# Redesigning a minibinder for a deazaflavin-dependent oxidoreductase

The target was a nitroreductase family deazaflavin-dependent oxidoreductase from Pseudomonadota.

Target sequence: MIFLLRSPLHGLWSDSLMLITFKGRKSGKNFTTPVRYIQTDGTVRCFTGSENQWWRNLRGGANVVLRIRGKDRPYKAVAIDTNPEEVKKWLAYYLELFPQDAAYHDIKLNKDKAPLEGDLERASHEAIAVVADLPGGSHGDDD

Starting binder: DSDEGQQRYIRFFLSVRAEFKRLRDEVERELAGDPELRDKLKERIDEAFAAFLRFMEREVSDEVQ

A model of the two together, with the target as the first chain:
């Protein structure tokens, strides 16, 4: 018997959106914003532009709450603005899944919906990756 | 109160997301016989929602005067 056919997954539009809640660095108040994300091996990633303000609250790491598929869970998140090779790798993977977001990073797509290499290279220096892991659940930076 | 404002912000976002989903589901259902037009319209809907999402992101700031 195929339980997946009886689950609430059928007919769902999956847009991979989460709510991220963080403490503002100036006020100490909680702020929440919706962002699109990817998740691999328990690690959640999203991308934002350097011109936005919210990611600055995650410099040096912060505790956040992520609401994913209706469930709130605490994560440790860090904004990465200093590692363009890492940003390029994960941004490329992100845009494979969500080519509709390429314009946000000023990235043109070719006829096969792949990023033009020059645009991806430039964007890797301008985009901010926010990387979040469960507390105590992801020790697996390849030791 | 900032908690009330944040709740209104999130409720607004969720309402708009639900309307985009309804529109996308209507396109899927009503254009089942024209998959080329269906897929084109779904792409346009996805692009419009991506722009809305990025606009919402820009409104979140802990900057005060």
């Amino acid at each position: 018997m195929i339980f997946l056919l009886r689950s609430p997954l059928h007919g769902l539009w999956s847009d991979s959106l989460m709510l991220i809640t963080f403490k503002g660095r100036k006020s100490g108040k909680n702020f929440t914003t919706p962002v699109r994300y990817i998740q691999t091996d328990g690690t959640v990633r999203c991308f934002t532009g350097s011109e936005n303000q919210w990611w600055r609250n995650l410099r040096g790491g912060a505790n956040v709450v992520l609401r994913i598929r209706g469930k709130d869970r605490p994560y440790k998140a860090v904004a990465i603005d200093t590692n363009p090779e890492e940003v390029k790798k994960w941004l490329a993977y992100y845009l494979e899944l969500f080519p509709q977001d390429a314009a946000y990073h000023d990235i043109k797509l070719n006829k096969d919906k792949a990023p033009l290499e020059g645009d991806l290279e430039r964007a890797s220096h301008e985009a901010i990756a926010v990387v979040a892991d469960l507390p105590g659940g992801s020790h697996g930076d390849d030791d | 109160d900032s908690d009330e404002g944040q709740q209104r912000y999130i409720r607004f976002f969720l309402s708009v997301r639900a309307e985009f989903k309804r529109l996308r589901d209507e396109v899927e259902r009503e254009l089942a016989g024209d998959p080329e037009l269906r897929d084109k319209l779904k792409e346009r809907i996805d692009e419009a929602f991506a722009a809305f999402l990025r606009f919402m992101e820009r409104e979140v700031s802990d900057e005060v005067q």

Every structure and outcome here was computed, and none was confirmed by experiment.

## Trial 1: Q6K, F20Y and F49T

Relative to the starting binder, the first incumbent, Q6K, F20Y and F49T were predicted to be highly detrimental. Q6, in the binder's first helix, had met target F31 and hydrogen-bonded to the T32 backbone. F49, in its second helix, had rested on target L17, while F20 had no consistent partner. The variant could not be placed reliably, leaving the cause unresolved.

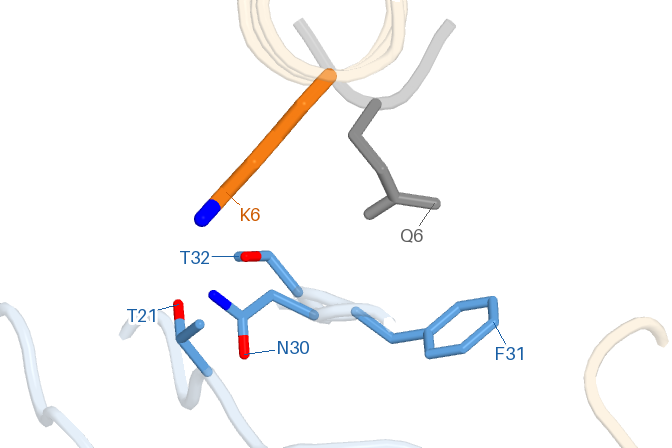
Q6K laid onto the earlier pose near target N30, F31 and T32, with the old side chain gray, the new one orange and target residues blue. Dashes in these pictures mark polar contacts in a single prediction; the text goes by what most predictions agree on, which may be fewer bonds.

## Trial 2: F13Y

With F13Y, the binder outperformed the incumbent in the prediction and replaced it. This first-helix ring kept its contact with target P34 and now reached L19 too. Binder D46 and F49 also engaged target W13, though binder L53 lost target R36. Tyrosine's added hydroxyl formed no evident hydrogen bond, so the benefit may have come from better seating.

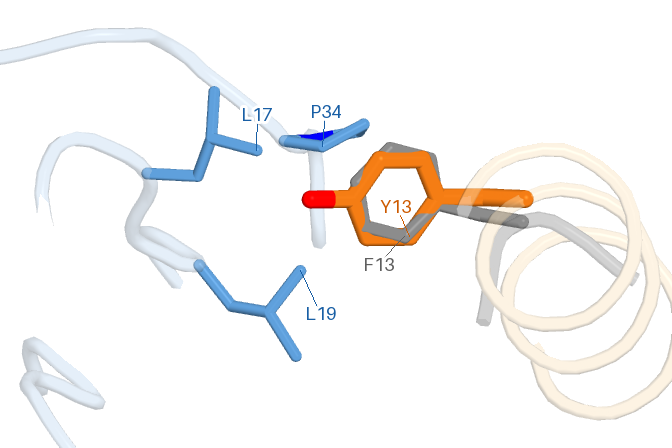
F13Y beside target L17, L19 and P34.

## Trial 3: Y9F and F49H

Following Y9F and F49H, the modelled complex was less stable. Binder F9 still lay against target P34 but lacked the hydroxyl that had hydrogen-bonded to T33. The smaller, more polar H49 kept target W13 and lost L17. Either loss could have mattered, and the incumbent stayed.

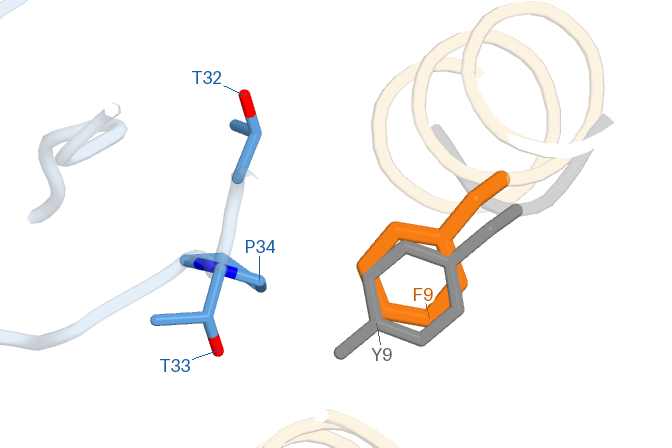
Y9F beside target T32, T33 and P34.

## Trial 4: Y13V and M56L

The Y13V and M56L variant was predicted to bind far more weakly than the incumbent. Valine retained target P34 but fell short of L19. In the second helix, L56 settled against P34, which methionine had only grazed. Losing the large ring was a plausible cause, although the changes were not tested apart.

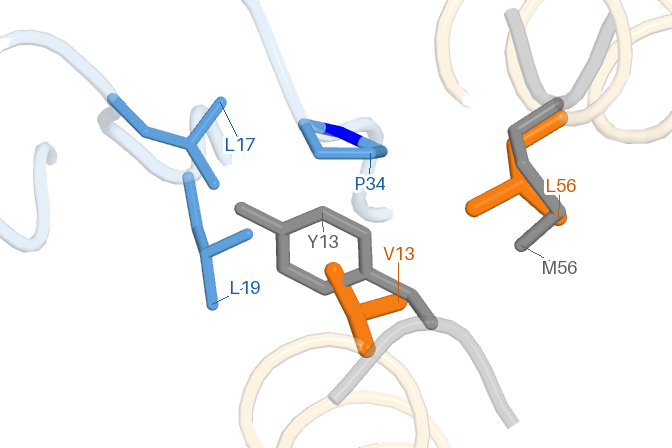
Y13V and M56L near target L17, L19 and P34.

## Trial 5: L14F, E57F and D62E

The verdict on L14F, E57F and D62E was much worse predicted binding. Binder E57 had hydrogen-bonded to target T48 and W54, which a phenylalanine side chain cannot do. Binder D62 had bonded to the target's R25–S27 stretch, and L14 had no regular contact. Without a trustworthy pose, the loss of E57's polar group remained only a suspect.

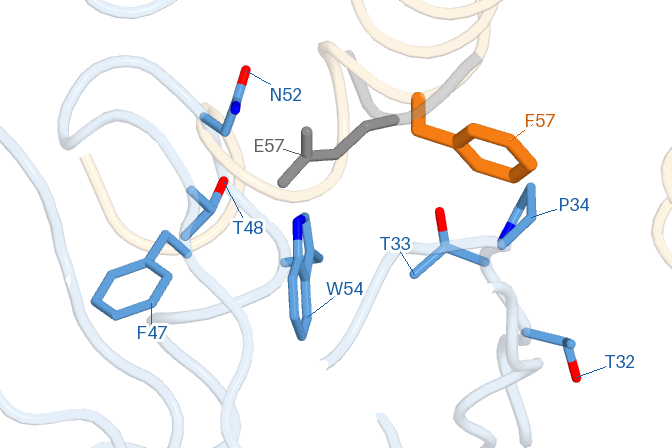
E57F laid onto the earlier pose near target T48, N52 and W54.

## Trial 6: R54D and R58L

Compared with the incumbent, R54D and R58L were likely to be very harmful to binding. In the second helix, R54 had leaned on target Y104 and hydrogen-bonded to the F47 backbone, while R58 only brushed N52. No dependable pose emerged. Removing positive charge and adding negative charge may have been unfavorable near target E51 and D101.

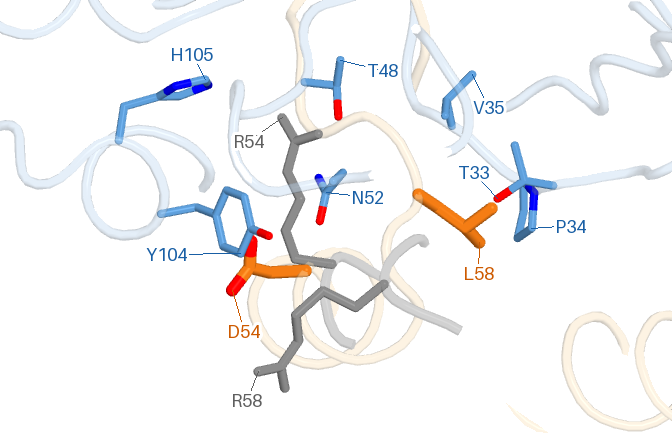
R54D and R58L laid onto the earlier pose near target T48, N52 and Y104.

## Trial 7: Y13F, R24W and L53M

Given Y13F, R24W and L53M, the binder fell far behind the incumbent in the model. Restoring phenylalanine undid trial 2 and gave up target L19. Binder M53 scarcely reached target P34, while W24 met target W13 as arginine had. The binder's contacts with target Q100 also thinned, suggesting a loosening across both helices.

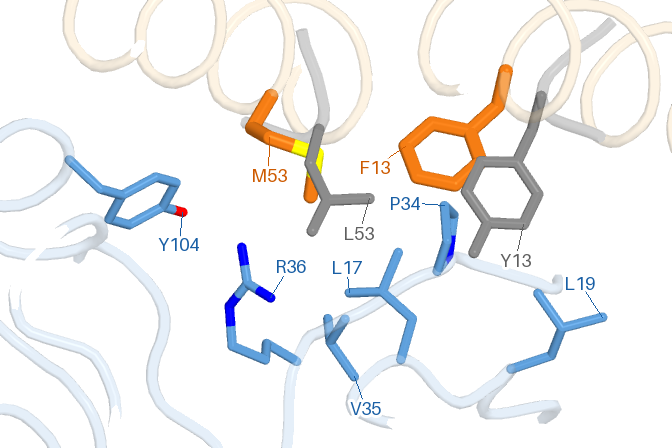
L53M and Y13F near target L17, L19 and P34.

## Trial 8: S2I, E43Q and L53I

After S2I, E43Q and L53I, the computed complex was about equally stable, so the incumbent remained. Near the binder's N-terminus, I2 picked up target N30. Q43, in the second helix, traded a salt bridge with target K113 for a hydrogen bond. I53 kept target P34 and added L17, which binder R17 lost. Small gains and losses may have cancelled.

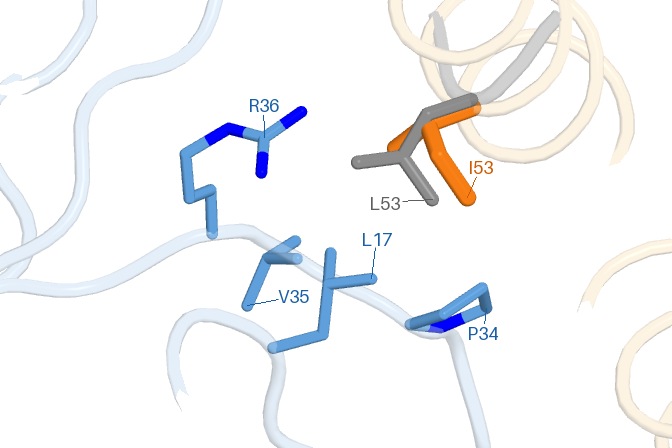
L53I beside target L17, P34 and R36.

## Trial 9: I10V, R11Y and D62S

Set against the incumbent, the I10V, R11Y and D62S variant had much the same predicted affinity and was not kept. The shorter V10 held target T32 but lost L19, and position 11 still had no lasting partner. Binder S62 abandoned aspartate's whole network around target G24–S27 and F31. That network was apparently dispensable, although binder V64's new contact with target Q53 may have compensated.

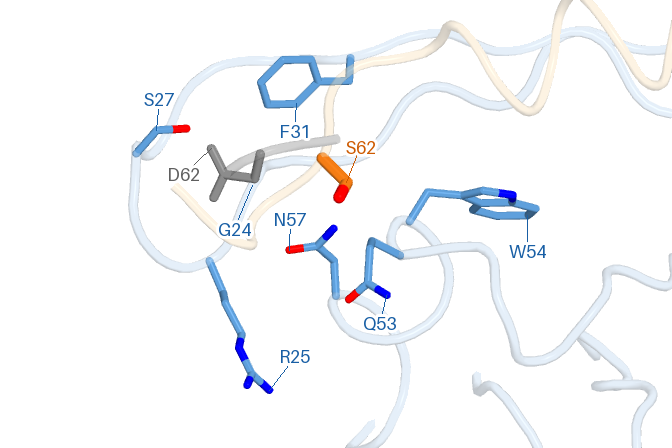
D62S with target G24, R25, S27 and F31.

## Trial 10: S2L and A50S

The S2L and A50S variant was expected to bind better, and it became the incumbent. Serine 2 had hardly reached target K29, whereas leucine lay against N30 and T32. Binder A50 had simply touched target Q100, but serine hydrogen-bonded to that backbone and to D101. A small hydroxyl seemed well suited to this polar spot, though either change could have driven the gain.

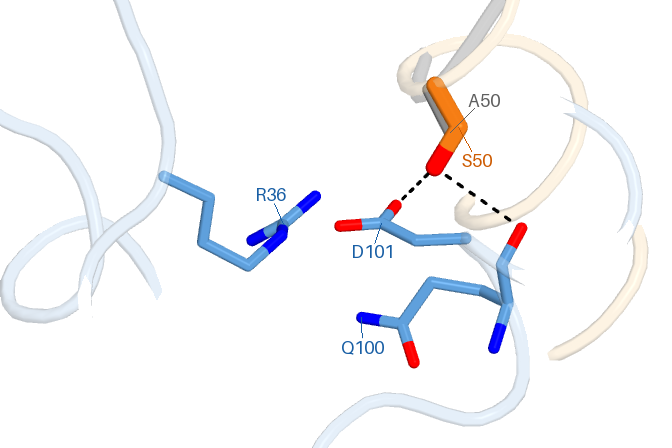
A50S beside target R36, Q100 and D101.

## Trial 11: E43Q and R54P

E43Q and R54P were probably detrimental to binding, by the prediction. Binder Q43 lost the salt bridge and nearly all contact with target K113, while P54 still met target Y104. Since E43Q had been tolerated in trial 8, proline was the likelier problem: it lacks the backbone NH that a helix needs for hydrogen bonding.

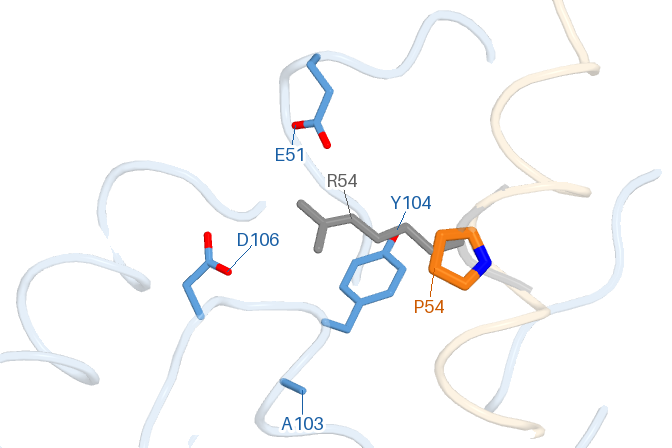
R54P near target E51, Y104 and D106.

## Trial 12: Q6N

Modelled with Q6N, the binder performed like the incumbent, which stayed. Glutamine had rested against target F31, while the shorter amide hydrogen-bonded to the backbone of N30 and T32. Binder R54 gained a salt bridge to target E51, and binder I10 lost target L19. Either amide appeared to suit the edge of this target strand.

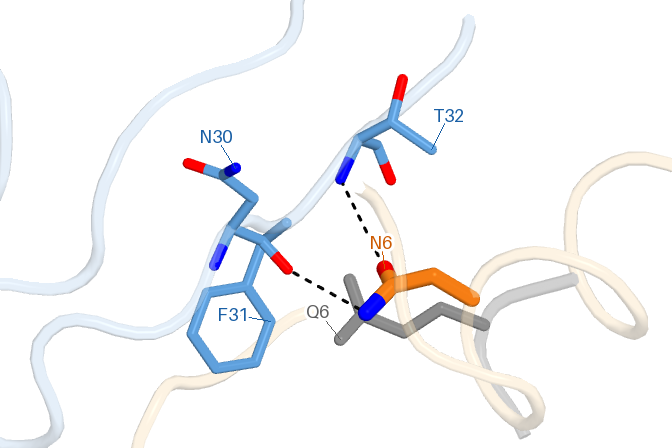
Q6N beside target N30, F31 and T32.

## Trial 13: D46Y

Following D46Y, the complex was predicted to be less stable. Binder D46, in the second helix, had hydrogen-bonded to target W13 and touched Q100. Tyrosine contacted both and bonded to R36 instead. Meanwhile, binder R17 lost target S14 and L17, and binder K21 lost W13. The bulky ring may have won local contacts by displacing the first helix.

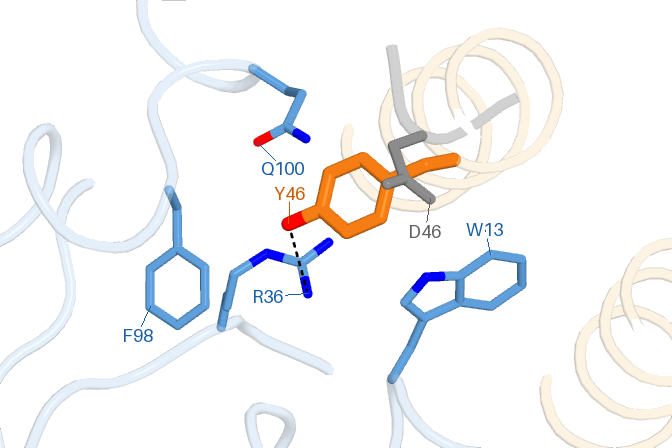
D46Y among target W13, R36, F98 and Q100.

## Trial 14: Y13K and R24L

Versus the incumbent, the Y13K and R24L variant had far weaker computed binding. Binder Y13 had covered target L19 and P34, and binder R24 had lain against target W13. The new pose was too uncertain to interpret, but a charged lysine would be a poor match for the nonpolar patch under the tyrosine.

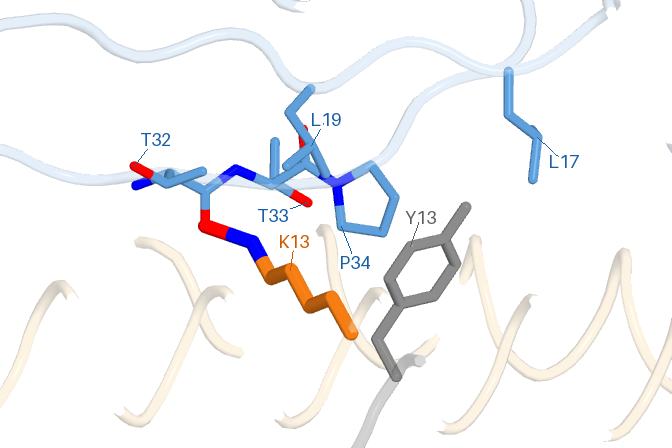
Y13K laid onto the earlier pose near target L17, L19 and P34.

## Trial 15: R54G, S61D and D62K

Together, R54G, S61D and D62K gave better predicted binding and a new incumbent. Binder S61 had merely touched target Q53. Aspartate also reached N52 and hydrogen-bonded to the backbone of Q53 and W54, as a carboxylate can at the start of a helix. K62 left the target's G24–S27 stretch, and G54 nearly lost target Y104. D61 was the most appealing explanation, though it was never tested alone.

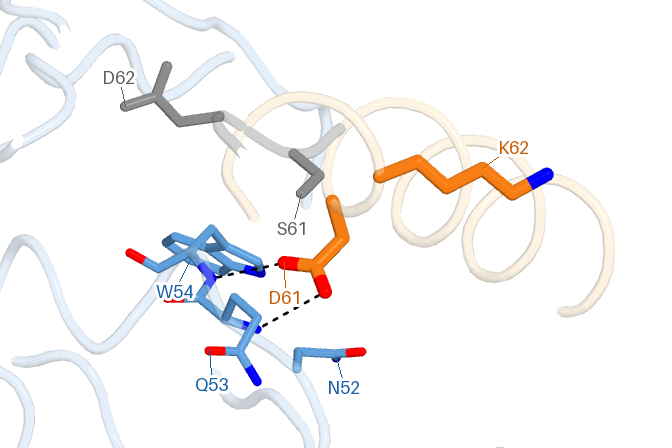
D62K and S61D near target N52, Q53 and W54, with the old binder laid onto the new pose.

## Trial 16: E47K, F49Y and V60A

For E47K, F49Y and V60A, all in the second helix, the model indicated much worse binding. K47 largely withdrew from target Q100, which glutamate had contacted. Y49 kept target W13 but exchanged L17 for a hydrogen bond to D15. Position 60 was marginal before and after. Losing nonpolar contact with L17 echoed trial 3, but no single change could be blamed.

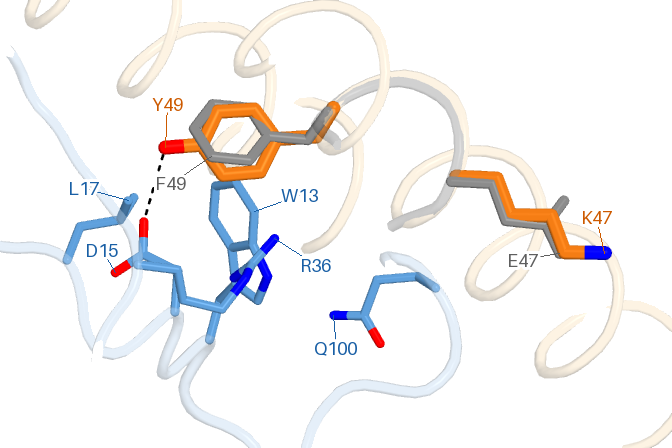
F49Y and E47K near target W13, D15, L17 and Q100.

## Trial 17: R17K and Q65D

R17K and Q65D were likely neutral for binding, and the incumbent stood. Binder K17 kept target W13 and L17 but lost S14. The terminal Q65 had only skimmed target Q53, whereas aspartate hydrogen-bonded to R25 and S27 and touched F31. As in trial 9, contacts with that stretch seemed to count for little, though losses elsewhere could have hidden a gain.

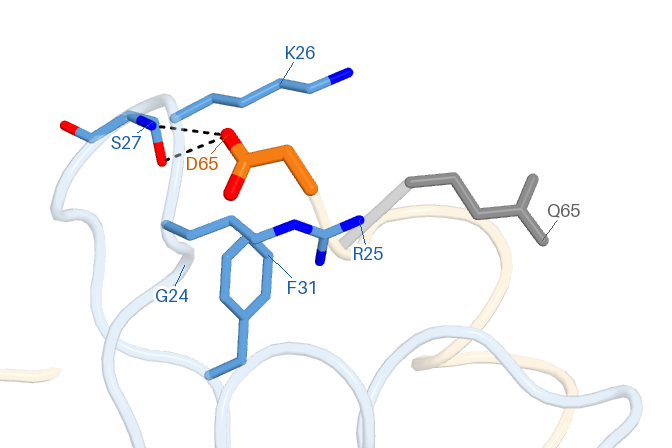
Q65D near target G24–S27 and F31, with the old binder laid onto the new pose.

## The final design

The best design came from trial 15 and carried S2L, F13Y, A50S, R54G, S61D and D62K. It had a confidently modelled interface and was predicted to bind far better than the starting binder.

Final sequence: DLDEGQQRYIRFYLSVRAEFKRLRDEVERELAGDPELRDKLKERIDEAFSAFLGFMEREVDKEVQ

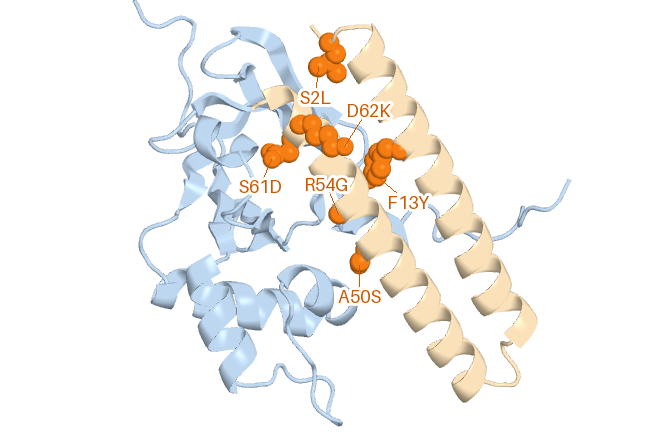
The final complex, with the target pale blue, the binder pale orange and side chains that differ from the start as orange spheres.

## What this target wants

The predictions favored a nonpolar center over target W13, L17, L19 and P34. Tyrosine at binder position 13 had the clearest support. The best design surrounded it with Y9, I10, F49 and L53, and variants with valine at 10 or isoleucine at 53 held level.

Around that center, they favored well-placed polar groups on the binder: an amide at 6 by target T32, aspartate at 46 for W13, serine at 50 for Q100 and D101, glutamate at 57 for T48 and W54, and aspartate at 61 for the Q53–W54 backbone. Leucine at 2 added contact near target N30. The evidence for positions 2, 50, 57 and 61 came from combined changes. Neither arginine at 54 nor aspartate at 62 appeared essential.

The predictions argued against tyrosine at binder position 46 and, more tentatively, against small or charged residues at 13, more polar ones at 49, proline or aspartate at 54, and phenylalanine at 57. Extra contacts alone did not guarantee better predicted binding, particularly when others were lost around target W13 and L17.